# Shaping an antibody against a Zn-ribbon OB-fold protein

The target is a Zn-ribbon domain-containing OB-fold protein from Euryarchaeota, possibly one domain of a longer chain. The site is a lysine-rich surface of strands and loops, interspersed with cysteines, glutamates and hydrophobic residues.

Target sequence: MITYNEFMKNLESGDFLVLKCKKCGTLNLPPKALCQECFDSELECIKIKNKGKILSYTTIHVPSTKFKDRAPYTSAIVELEGGIKITGIVLTDPEVGKKVRIETENGAIVFR

Starting antibody Fv: VH: QVQLQESGPGLVAPSQSLSITCTVSGFSLTHHGVNWVRQPPGKGLEWLGMIATDGSSGYNSALKSRLSISKDNSKSQVFLKMNSLHTDDTARYYCARDLIGYFYYWGQGTTLTVSS VL: DIVLTQSPASLSASVGETVTITCRASGNINKRLAWYQQKQGKSPQLLVYYLSYLNDGVPSRFSGSGSGTQYSLKINSLQPEDFGSYYCQHSYGLTSTFGGGTKLEIK

Co-folded model of the target and the binder:
Amino acid sequence: MITYNEFMKNLESGDFLVLKCKKCGTLNLPPKALCQECFDSELECIKIKNKGKILSYTTIHVPSTKFKDRAPYTSAIVELEGGIKITGIVLTDPEVGKKVRIETENGAIVFR
Amino acid sequence: QVQLQESGPGLVAPSQSLSITCTVSGFSLTHHGVNWVRQPPGKGLEWLGMIATDGSSGYNSALKSRLSISKDNSKSQVFLKMNSLHTDDTARYYCARDLIGYFYYWGQGTTLTVSS
Amino acid sequence: DIVLTQSPASLSASVGETVTITCRASGNINKRLAWYQQKQGKSPQLLVYYLSYLNDGVPSRFSGSGSGTQYSLKINSLQPEDFGSYYCQHSYGLTSTFGGGTKLEIK
């Protein structure tokens, strides 16, 4: 029952709120009406840590026009508690396996 | 810092009822569920039940008819009630914070002795 | 209802040895397994979750593995602080269960 806007607003406040399936226990990123694993509709809101581990990253030296003023920048996939993966911009020196905090900056997900 | 602390009566007669309170701090019961686990002296861990963030609950099927778990979010308290006690219910009772079915933080437990 | 059977029930080993504890499930648990350590007189502590992920602060000499109904915890190069009891645990939805435990003693 969390919209994407509510998810980002909660994360900005330091609360990483996700949806746990009450039938199978799988975590789902908002917004979701049904569990991605078992398709059951009984989901509960839980809080997870604002921390994760970099699984992979790519440094962009020649970005699209949208990100021209931010080059070079590094995009990463970060694994969170419960196996959820999220994408964002790395604001620290990147390394696979490095532990980072998940934050928001200018409406985007960042990793410090 | 996350803390859970159990408190209970210590000694109860057979056929009576048990009530144990888990008081939590450092987190909200609207963000994390809580599990109850017991351990008889010299024996293994037995899961009793849990209460989810939205107040829904699950129970060990063998004990379900005697168990009730409830909470008061504003007081940061979770309550375990067990009816019709017998000496086999003698154990250390723990509460533990849930995350996706894994118990990252535990209280230190409280001992219940069921004896005449 | 899933039943977890641990073996062995007890095990003696020396510091520096490598040991393996097994946990067999009565049905497929799809890697939804955790391992806990409990030292005498203390609360259990989570070591491994979702099969193979180490909890924060857990040394890399611990590893979990398995699939289907057969799972194990391996402890490489035992240290003095590793002696105690070990429990596997499975959860599904709002329910959970523990294995019977394995007591690891110093030889």
């Amino acid at each position: 029952m969390i919209t994407y806007n509510e998810f980002m607003k909660n994360l900005e406040s330091g609360d990483f709120l996700v949806l746990k399936c009450k039938k199978c226990g799988t975590l789902n990123l908002p917004p979701k009406a049904l569990c991605q694993e078992c398709f059951d509709s009984e989901l509960e809101c839980i809080k997870i840590k604002n921390k994760g581990k970099i699984l992979s990253y790519t440094t962009i030296h020649v970005p699209s026009t949208k990100f021209k003023d931010r080059a070079p920048y590094t995009s990463a996939i970060v694994e969170l508690e419960g196996g959820i993966k999220i994408t964002g911009i790395v604001l620290t020196d990147p390394e696979v396996g490095k532990k980072v905090r998940i934050e928001t900056e200018n409406g985007a997900i960042v990793f410090r | 810092q996350v803390q859970l602390q159990e408190s209970g009566p210590g000694l109860v007669a057979p056929s009576q009822s048990l009530s144990i309170t888990c008081t939590v701090s450092g987190f909200s019961l609207t963000h994390h569920g809580v599990n109850w686990v017991r351990q008889p002296p010299g024996k293994g861990l037995e899961w009793l039940g849990m209460i989810a963030t939205d107040g829904s609950s699950g129970y060990n099927s063998a004990l379900k008819s005697r168990l009730s778990i409830s909470k008061d979010n504003s007081k940061s308290q979770v309550f375990l009630k067990m009816n019709s006690l017998h000496t086999d219910d003698t154990a250390r009772y723990y509460c533990a914070r849930d995350l996706i079915g894994y118990f990252y933080y535990w209280g230190q437990g409280t001992t219940l002795t069921v004896s005449s | 209802d899933i039943v977890l059977t641990q073996s062995p029930a007890s095990l003696s080993a020396s510091v520096g040895e490598t040991v393996t504890i097994t946990c067999r499930a009565s049905g497929n648990i799809n890697k939804r397994l955790a391992w806990y350590q409990q030292k005498q007189g203390k609360s259990p502590q989570l070591l491994v979750y979702y099969l193979s992920y180490l909890n924060d602060g857990v040394p890399s000499r611990f590893s979990g593995s398995g699939s289907g109904t057969q799972y194990s915890l391996k402890i490489n190069s035992l240290q003095p602080e590793d002696f105690g009891s070990y429990y596997c645990q499975h959860s599904y939805g709002l329910t959970s269960t523990f294995g019977g435990g394995t007591k690891l003693e110093i030889k």

All structures here are computed, so read every effect on binding as a prediction, not a measurement. HC and LC mark the antibody's heavy and light chains, numbered sequentially along each, and residues without a chain label belong to the target. Each mutant is compared with the template, the best design so far.

## The rim: HC CDR2 and the LC loops

What does HC T53L + LC Y53H do? It brings a large predicted loss, with no reliable docked structure. In the template, HC T53 hydrogen-bonds to E44 and the backbone of C45, while LC Y53 rests against E79 and hydrogen-bonds to it. Leucine has no hydroxyl to offer, a plausible cause, though the histidine may contribute.

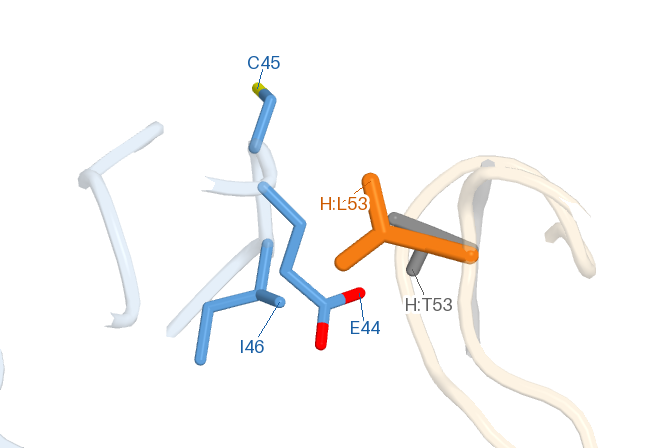
HC T53L, laid onto the template's pose near E44, C45 and I46, with the old side chain gray, the new one orange and target residues blue. The close-ups each come from a single predicted structure, whose polar contacts are dashed; the description keeps to bonds found in a majority of the models.

How does LC G93Q + LC L94W fare? The pair is expected to hurt badly, and the model again cannot place the antibody with confidence. LC G93 skims the target from K20 to G25, and LC L94 lies against K22. Both replacements are larger and may crowd this turn.

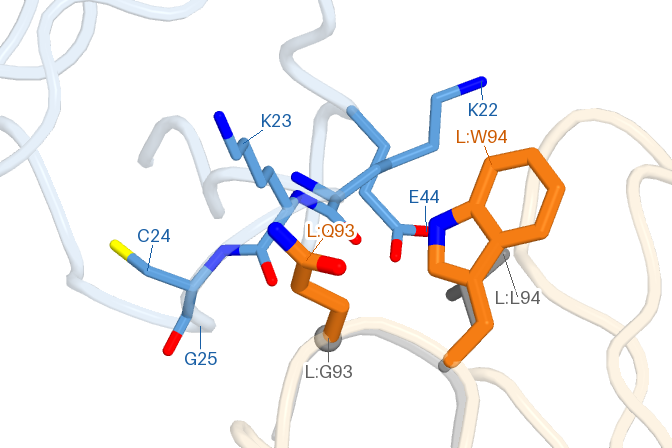
LC G93Q + LC L94W, overlaid on the template's pose beside K22 through G25 and E44.

## CDR1 of each chain and its partners

What comes of HC H31F + HC Y104E + LC Y53E? The result is a predicted gain, and this mutant becomes the template. HC F31 keeps the histidine's packing and backbone hydrogen bond with K47 while extending to D15 and L17. HC E104 forms a salt bridge with K49, where tyrosine had no lasting contact. LC E53 gives up E79 and only grazes K53. Broader packing and the new charge pair probably outweigh that sacrifice, but their shares are unknown.

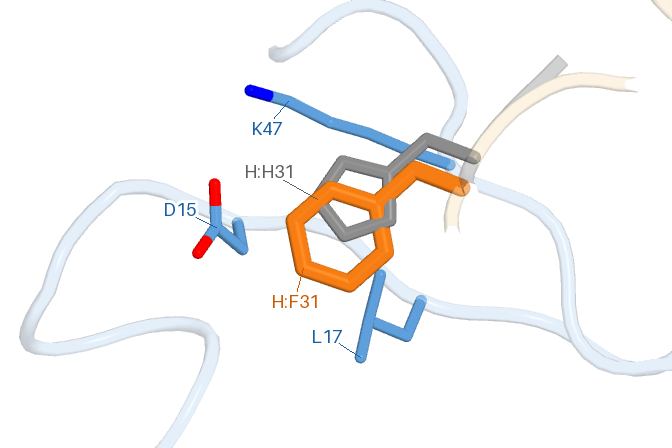
HC H31F beside D15, L17 and K47.

What follows from HC H32Y + LC R32Q? Predicted binding hardly moves, so the template stays. HC Y32 leans on K47 as histidine did. LC Q32 loses the arginine's hydrogen bonds to T26 and the C24 backbone, which suggests they are dispensable, unless the tyrosine compensates.

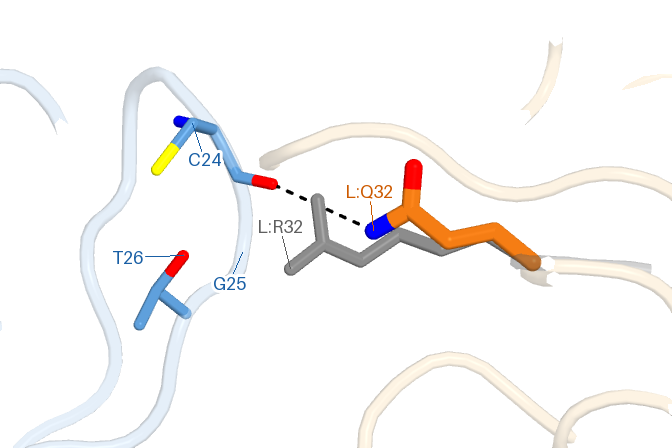
LC R32Q near C24, G25 and T26.

And LC R32P + LC G93E? A large loss is predicted, with no dependable binding pose. Since glutamine was tolerated at LC 32, missing hydrogen bonds seem an insufficient explanation. Proline may distort the loop, or glutamate may not fit where glycine approaches the target.

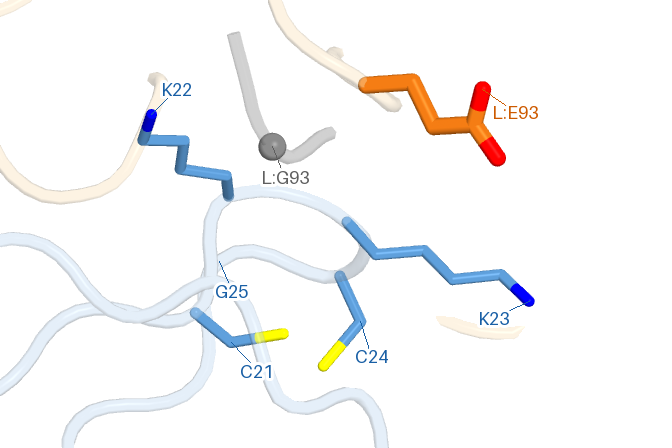
LC G93E beside the stretch from C21 to G25.

## Packing against C24, K22 and K47

What is the effect of LC Y92L + LC L94F? This mutant is expected to hurt considerably. LC L92 still contacts C24, as tyrosine did. LC F94, however, only brushes K22, losing the leucine's packing and backbone hydrogen bond there. The ring may push the loop out of position.

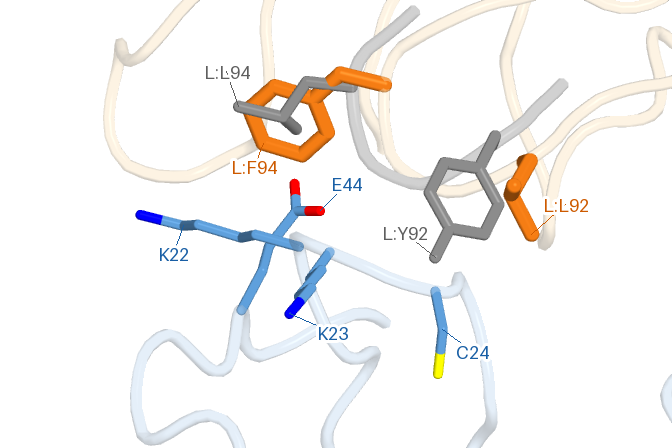
LC L94F + LC Y92L near K22, K23, C24 and E44.

How does HC F31I + LC L94N compare? It is predicted to be about even, and is not carried forward. HC I31 loses D15 but holds L17 and K47, while LC N94 preserves the leucine's interactions with K22. Elsewhere, HC L99 picks up K49 and LC Y49 hydrogen-bonds to E81. Asparagine and leucine are similar in size, so shape may matter more than hydrophobicity at LC 94.

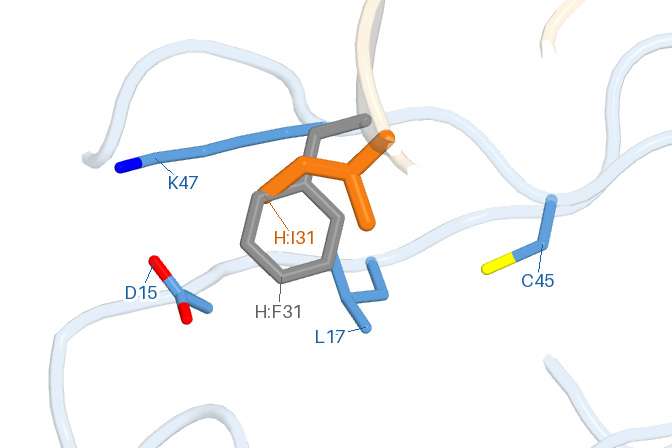
HC F31I among D15, L17, C45 and K47.

What happens with HC F31G + HC H32Y? Expect it to hurt a great deal. HC G31 retains the backbone hydrogen bond to K47 but none of the packing on D15, L17 and K47, and HC Y32 now scarcely reaches K47. That tyrosine was tolerated earlier, so suspicion falls on the missing side chain at HC 31.

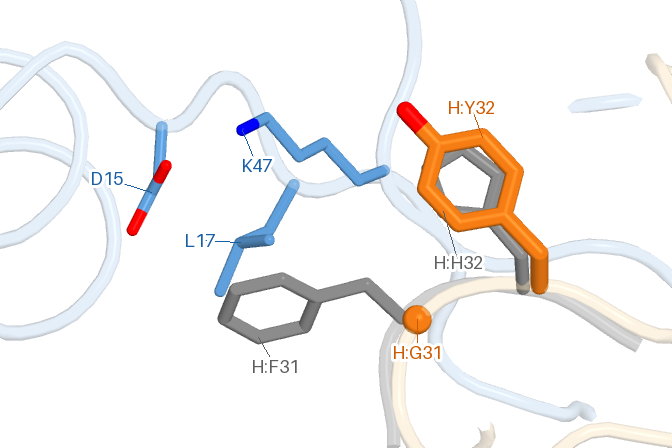
HC F31G + HC H32Y facing D15, L17 and K47.

## Around the target's K22 turn

Where does HC D54G + HC S56T + LC Y50F lead? It leads to a large predicted loss. HC T56 keeps the serine's hydrogen bond to K22, and LC F50 extends its packing from G82 to G83. But HC G54 cannot form the aspartate's salt bridge with K22, and LC L94 loses its backbone bond to that lysine. A looser hold on K22 is the likeliest cause.

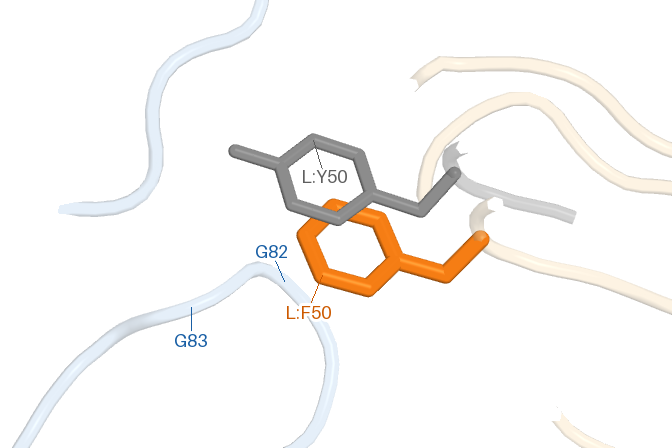
LC Y50F next to G82 and G83.

What about HC D54Q + LC L94E? This pair is also expected to hurt sharply. HC Q54 rests on E44, removing the aspartate's like-charge clash there but also its bridge to K22. LC E94 shifts from K22 to K23, and LC Y92 leaves C24. Relieving the repulsion apparently cannot repay these losses.

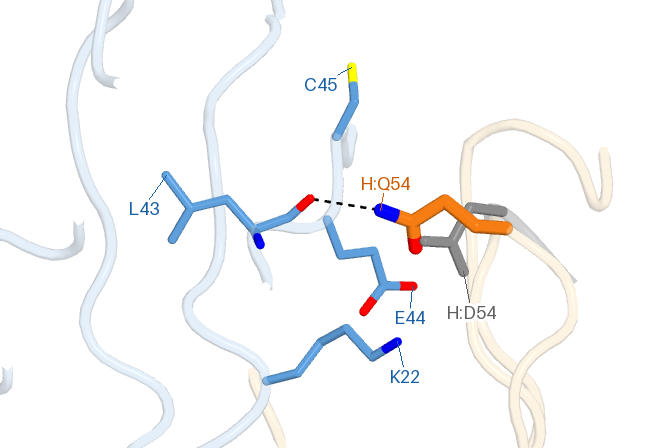
HC D54Q near K22, L43, E44 and C45.

How does LC R32S + LC G93A + LC L94E turn out? The predicted loss is large. LC A93 gains a backbone hydrogen bond to K20, but LC S32 no longer reaches C24 or T26, and LC E94 leaves K22 to sit near the like-charged E44. The salt bridges from HC D98 to K20 and LC D56 to K49 vanish too, suggesting a wider shift of the interface.

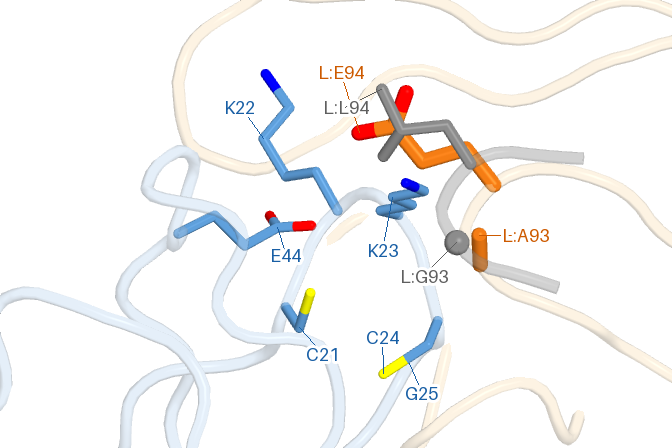
LC G93A + LC L94E beside C21 through G25 and E44.

## The CDR3 loops and the E81 side

What does HC F103G + LC Y92R change? It is expected to help, and becomes the template. HC 103 has no persistent target contact before or after, and LC R92 lies against C24 as tyrosine did. LC G93 gains a backbone hydrogen bond to K20. The loops may settle better, but these contacts do not clearly explain the improvement.

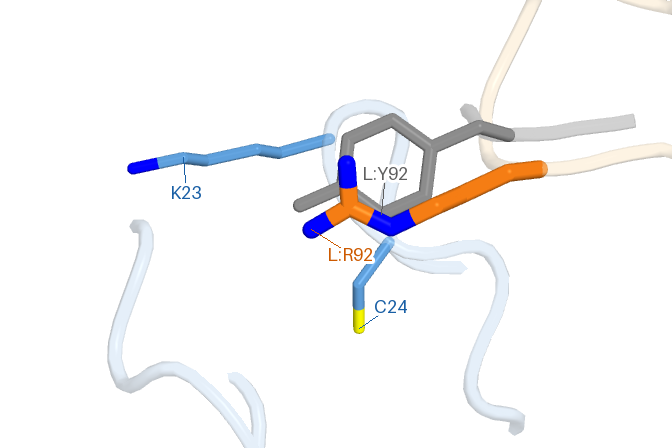
LC Y92R beside K23 and C24.

What results from HC L99D + LC Y49N? This is a predicted gain, and the mutant takes over as template. HC L99 had grazed E81 and the framework residue LC Y49 had packed against it, yet neither replacement holds a steady contact. LC Y50 also leaves G82, and LC D56 leaves K49. Added negative charge might suit this lysine-rich site, but the contacts leave the gain unexplained.

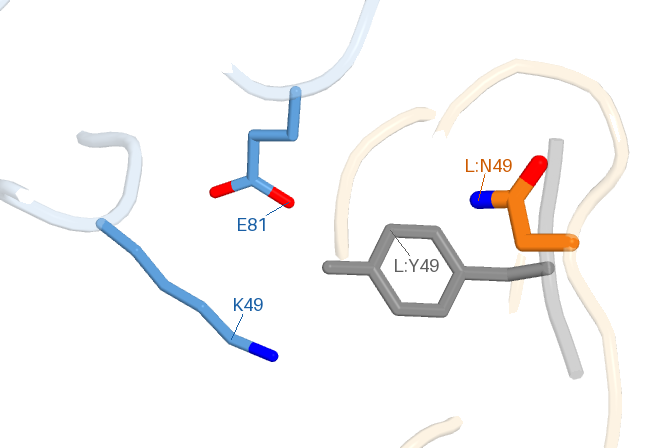
LC Y49N near K49 and E81.

## HC CDR2 and its neighbours

What does HC D54V + HC S56I do? It is expected to hurt severely, and no convincing complex emerges. HC D54 supplied a salt bridge to K22, and HC S56 a hydrogen bond. Branched hydrocarbons can supply neither, which probably leaves the lysine's charged tip poorly satisfied.

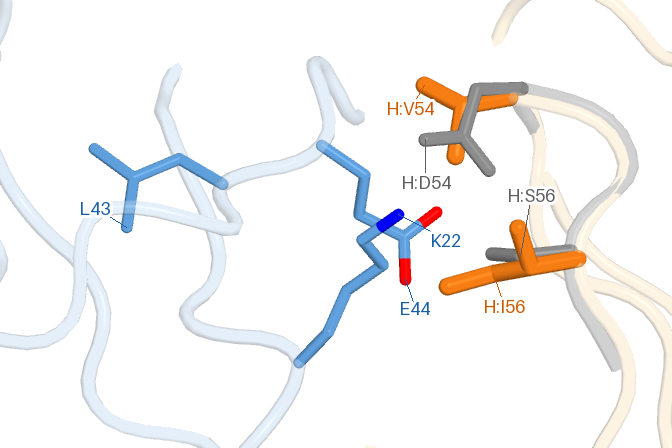
HC D54V + HC S56I, superimposed on the template's pose near K22, L43 and E44.

How does HC A52R + HC I100H + LC S52H perform? Despite new contacts, it gives a large predicted loss. HC R52, replacing an alanine that grazed E44, bridges to E44 and hydrogen-bonds to the K22 backbone. HC H100 keeps the isoleucine's packing on L27 and E81, adding I48 and a hydrogen bond to E81. However, LC H52 loses E81, and HC S56 and LC L94 both release K22. The bulky arginine may displace them.

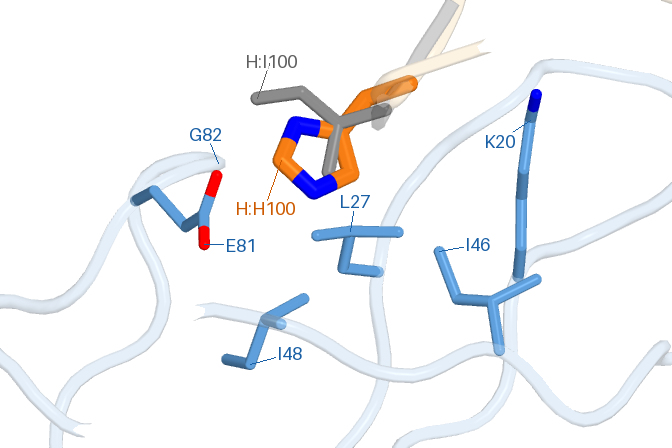
HC I100H among K20, L27, I46, I48, E81 and G82.

## Across the lysine-rich face

What comes of HC F31Y + LC D56Y + LC G93L? A steep loss is predicted. HC Y31 trades D15 for C45 while keeping L17 and K47. LC Y56 forfeits the salt bridge that the aspartate now makes with K51. LC L93 touches the turn only lightly, while LC R92 leaves C24 and LC L94 leaves K22. Loop crowding and the lost charge pair could both contribute.

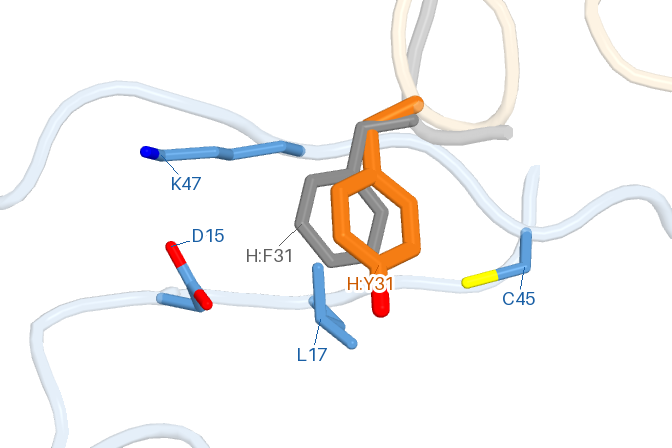
HC F31Y near D15, L17, C45 and K47.

And HC D98W + HC E104W? These mutations are expected to hurt greatly. The acids paired with K20 and K49 respectively, whereas neither tryptophan finds a stable contact. The bridges from LC E53 to K53 and LC D56 to K51 also disappear, so bulk without charge seems a poor match here.

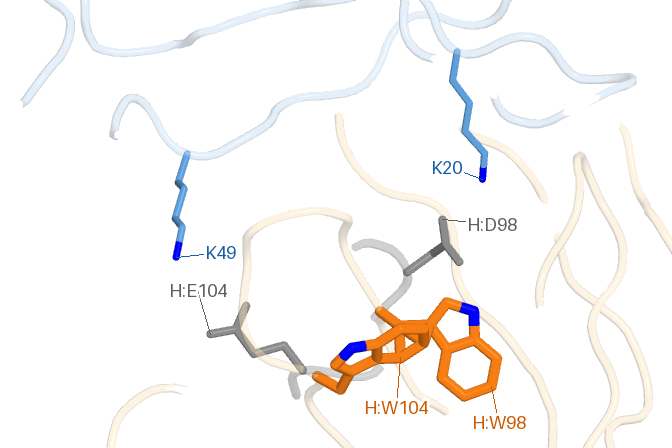
HC D98W + HC E104W near K20 and K49.

## What this target wants

The best design carries HC H31F + HC L99D + HC F103G + HC Y104E + LC Y49N + LC Y53E + LC Y92R. It is predicted to bind far better than the start, with a confidently modelled interface.

Final sequence: VH: QVQLQESGPGLVAPSQSLSITCTVSGFSLTFHGVNWVRQPPGKGLEWLGMIATDGSSGYNSALKSRLSISKDNSKSQVFLKMNSLHTDDTARYYCARDDIGYGEYWGQGTTLTVSS VL: DIVLTQSPASLSASVGETVTITCRASGNINKRLAWYQQKQGKSPQLLVNYLSELNDGVPSRFSGSGSGTQYSLKINSLQPEDFGSYYCQHSRGLTSTFGGGTKLEIK

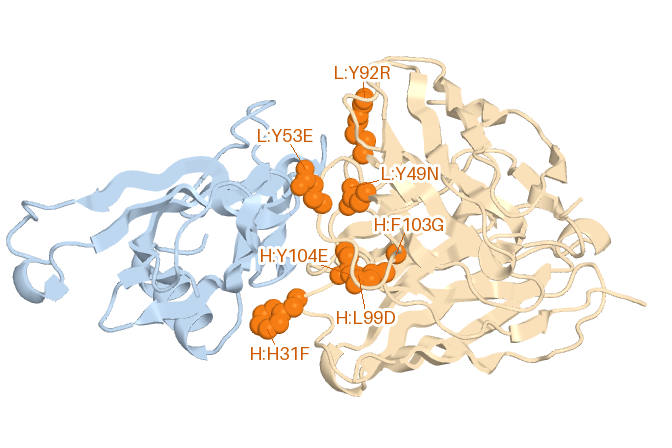
The whole final complex, with the target pale blue, the antibody pale orange and side chains that differ from the start as orange spheres.

Every mutant combined several mutations, so preferences at single positions are inferences. The predictions favor acids facing the target's lysines: HC D54 with K22, HC D98 with K20, HC E104 with K49, LC E53 with K53 and LC D56 with K51. They favor small hydroxyl side chains at HC 53, beside E44 and C45, and at HC 56, beside K22.

For packing, they favor phenylalanine or isoleucine at HC 31 against L17 and K47, with HC I100 retained against L27 and E81. At the K22 turn, they favor glycine at LC 93 and a leucine-sized residue at LC 94, while LC 92 accepts arginine against C24.

They disfavor removing the HC 31 side chain, enlarging LC 93, placing aromatics or glutamate at LC 94, and neutralizing the lysine-facing acids. New contacts gained while loosening the hold on K22 are not expected to pay off.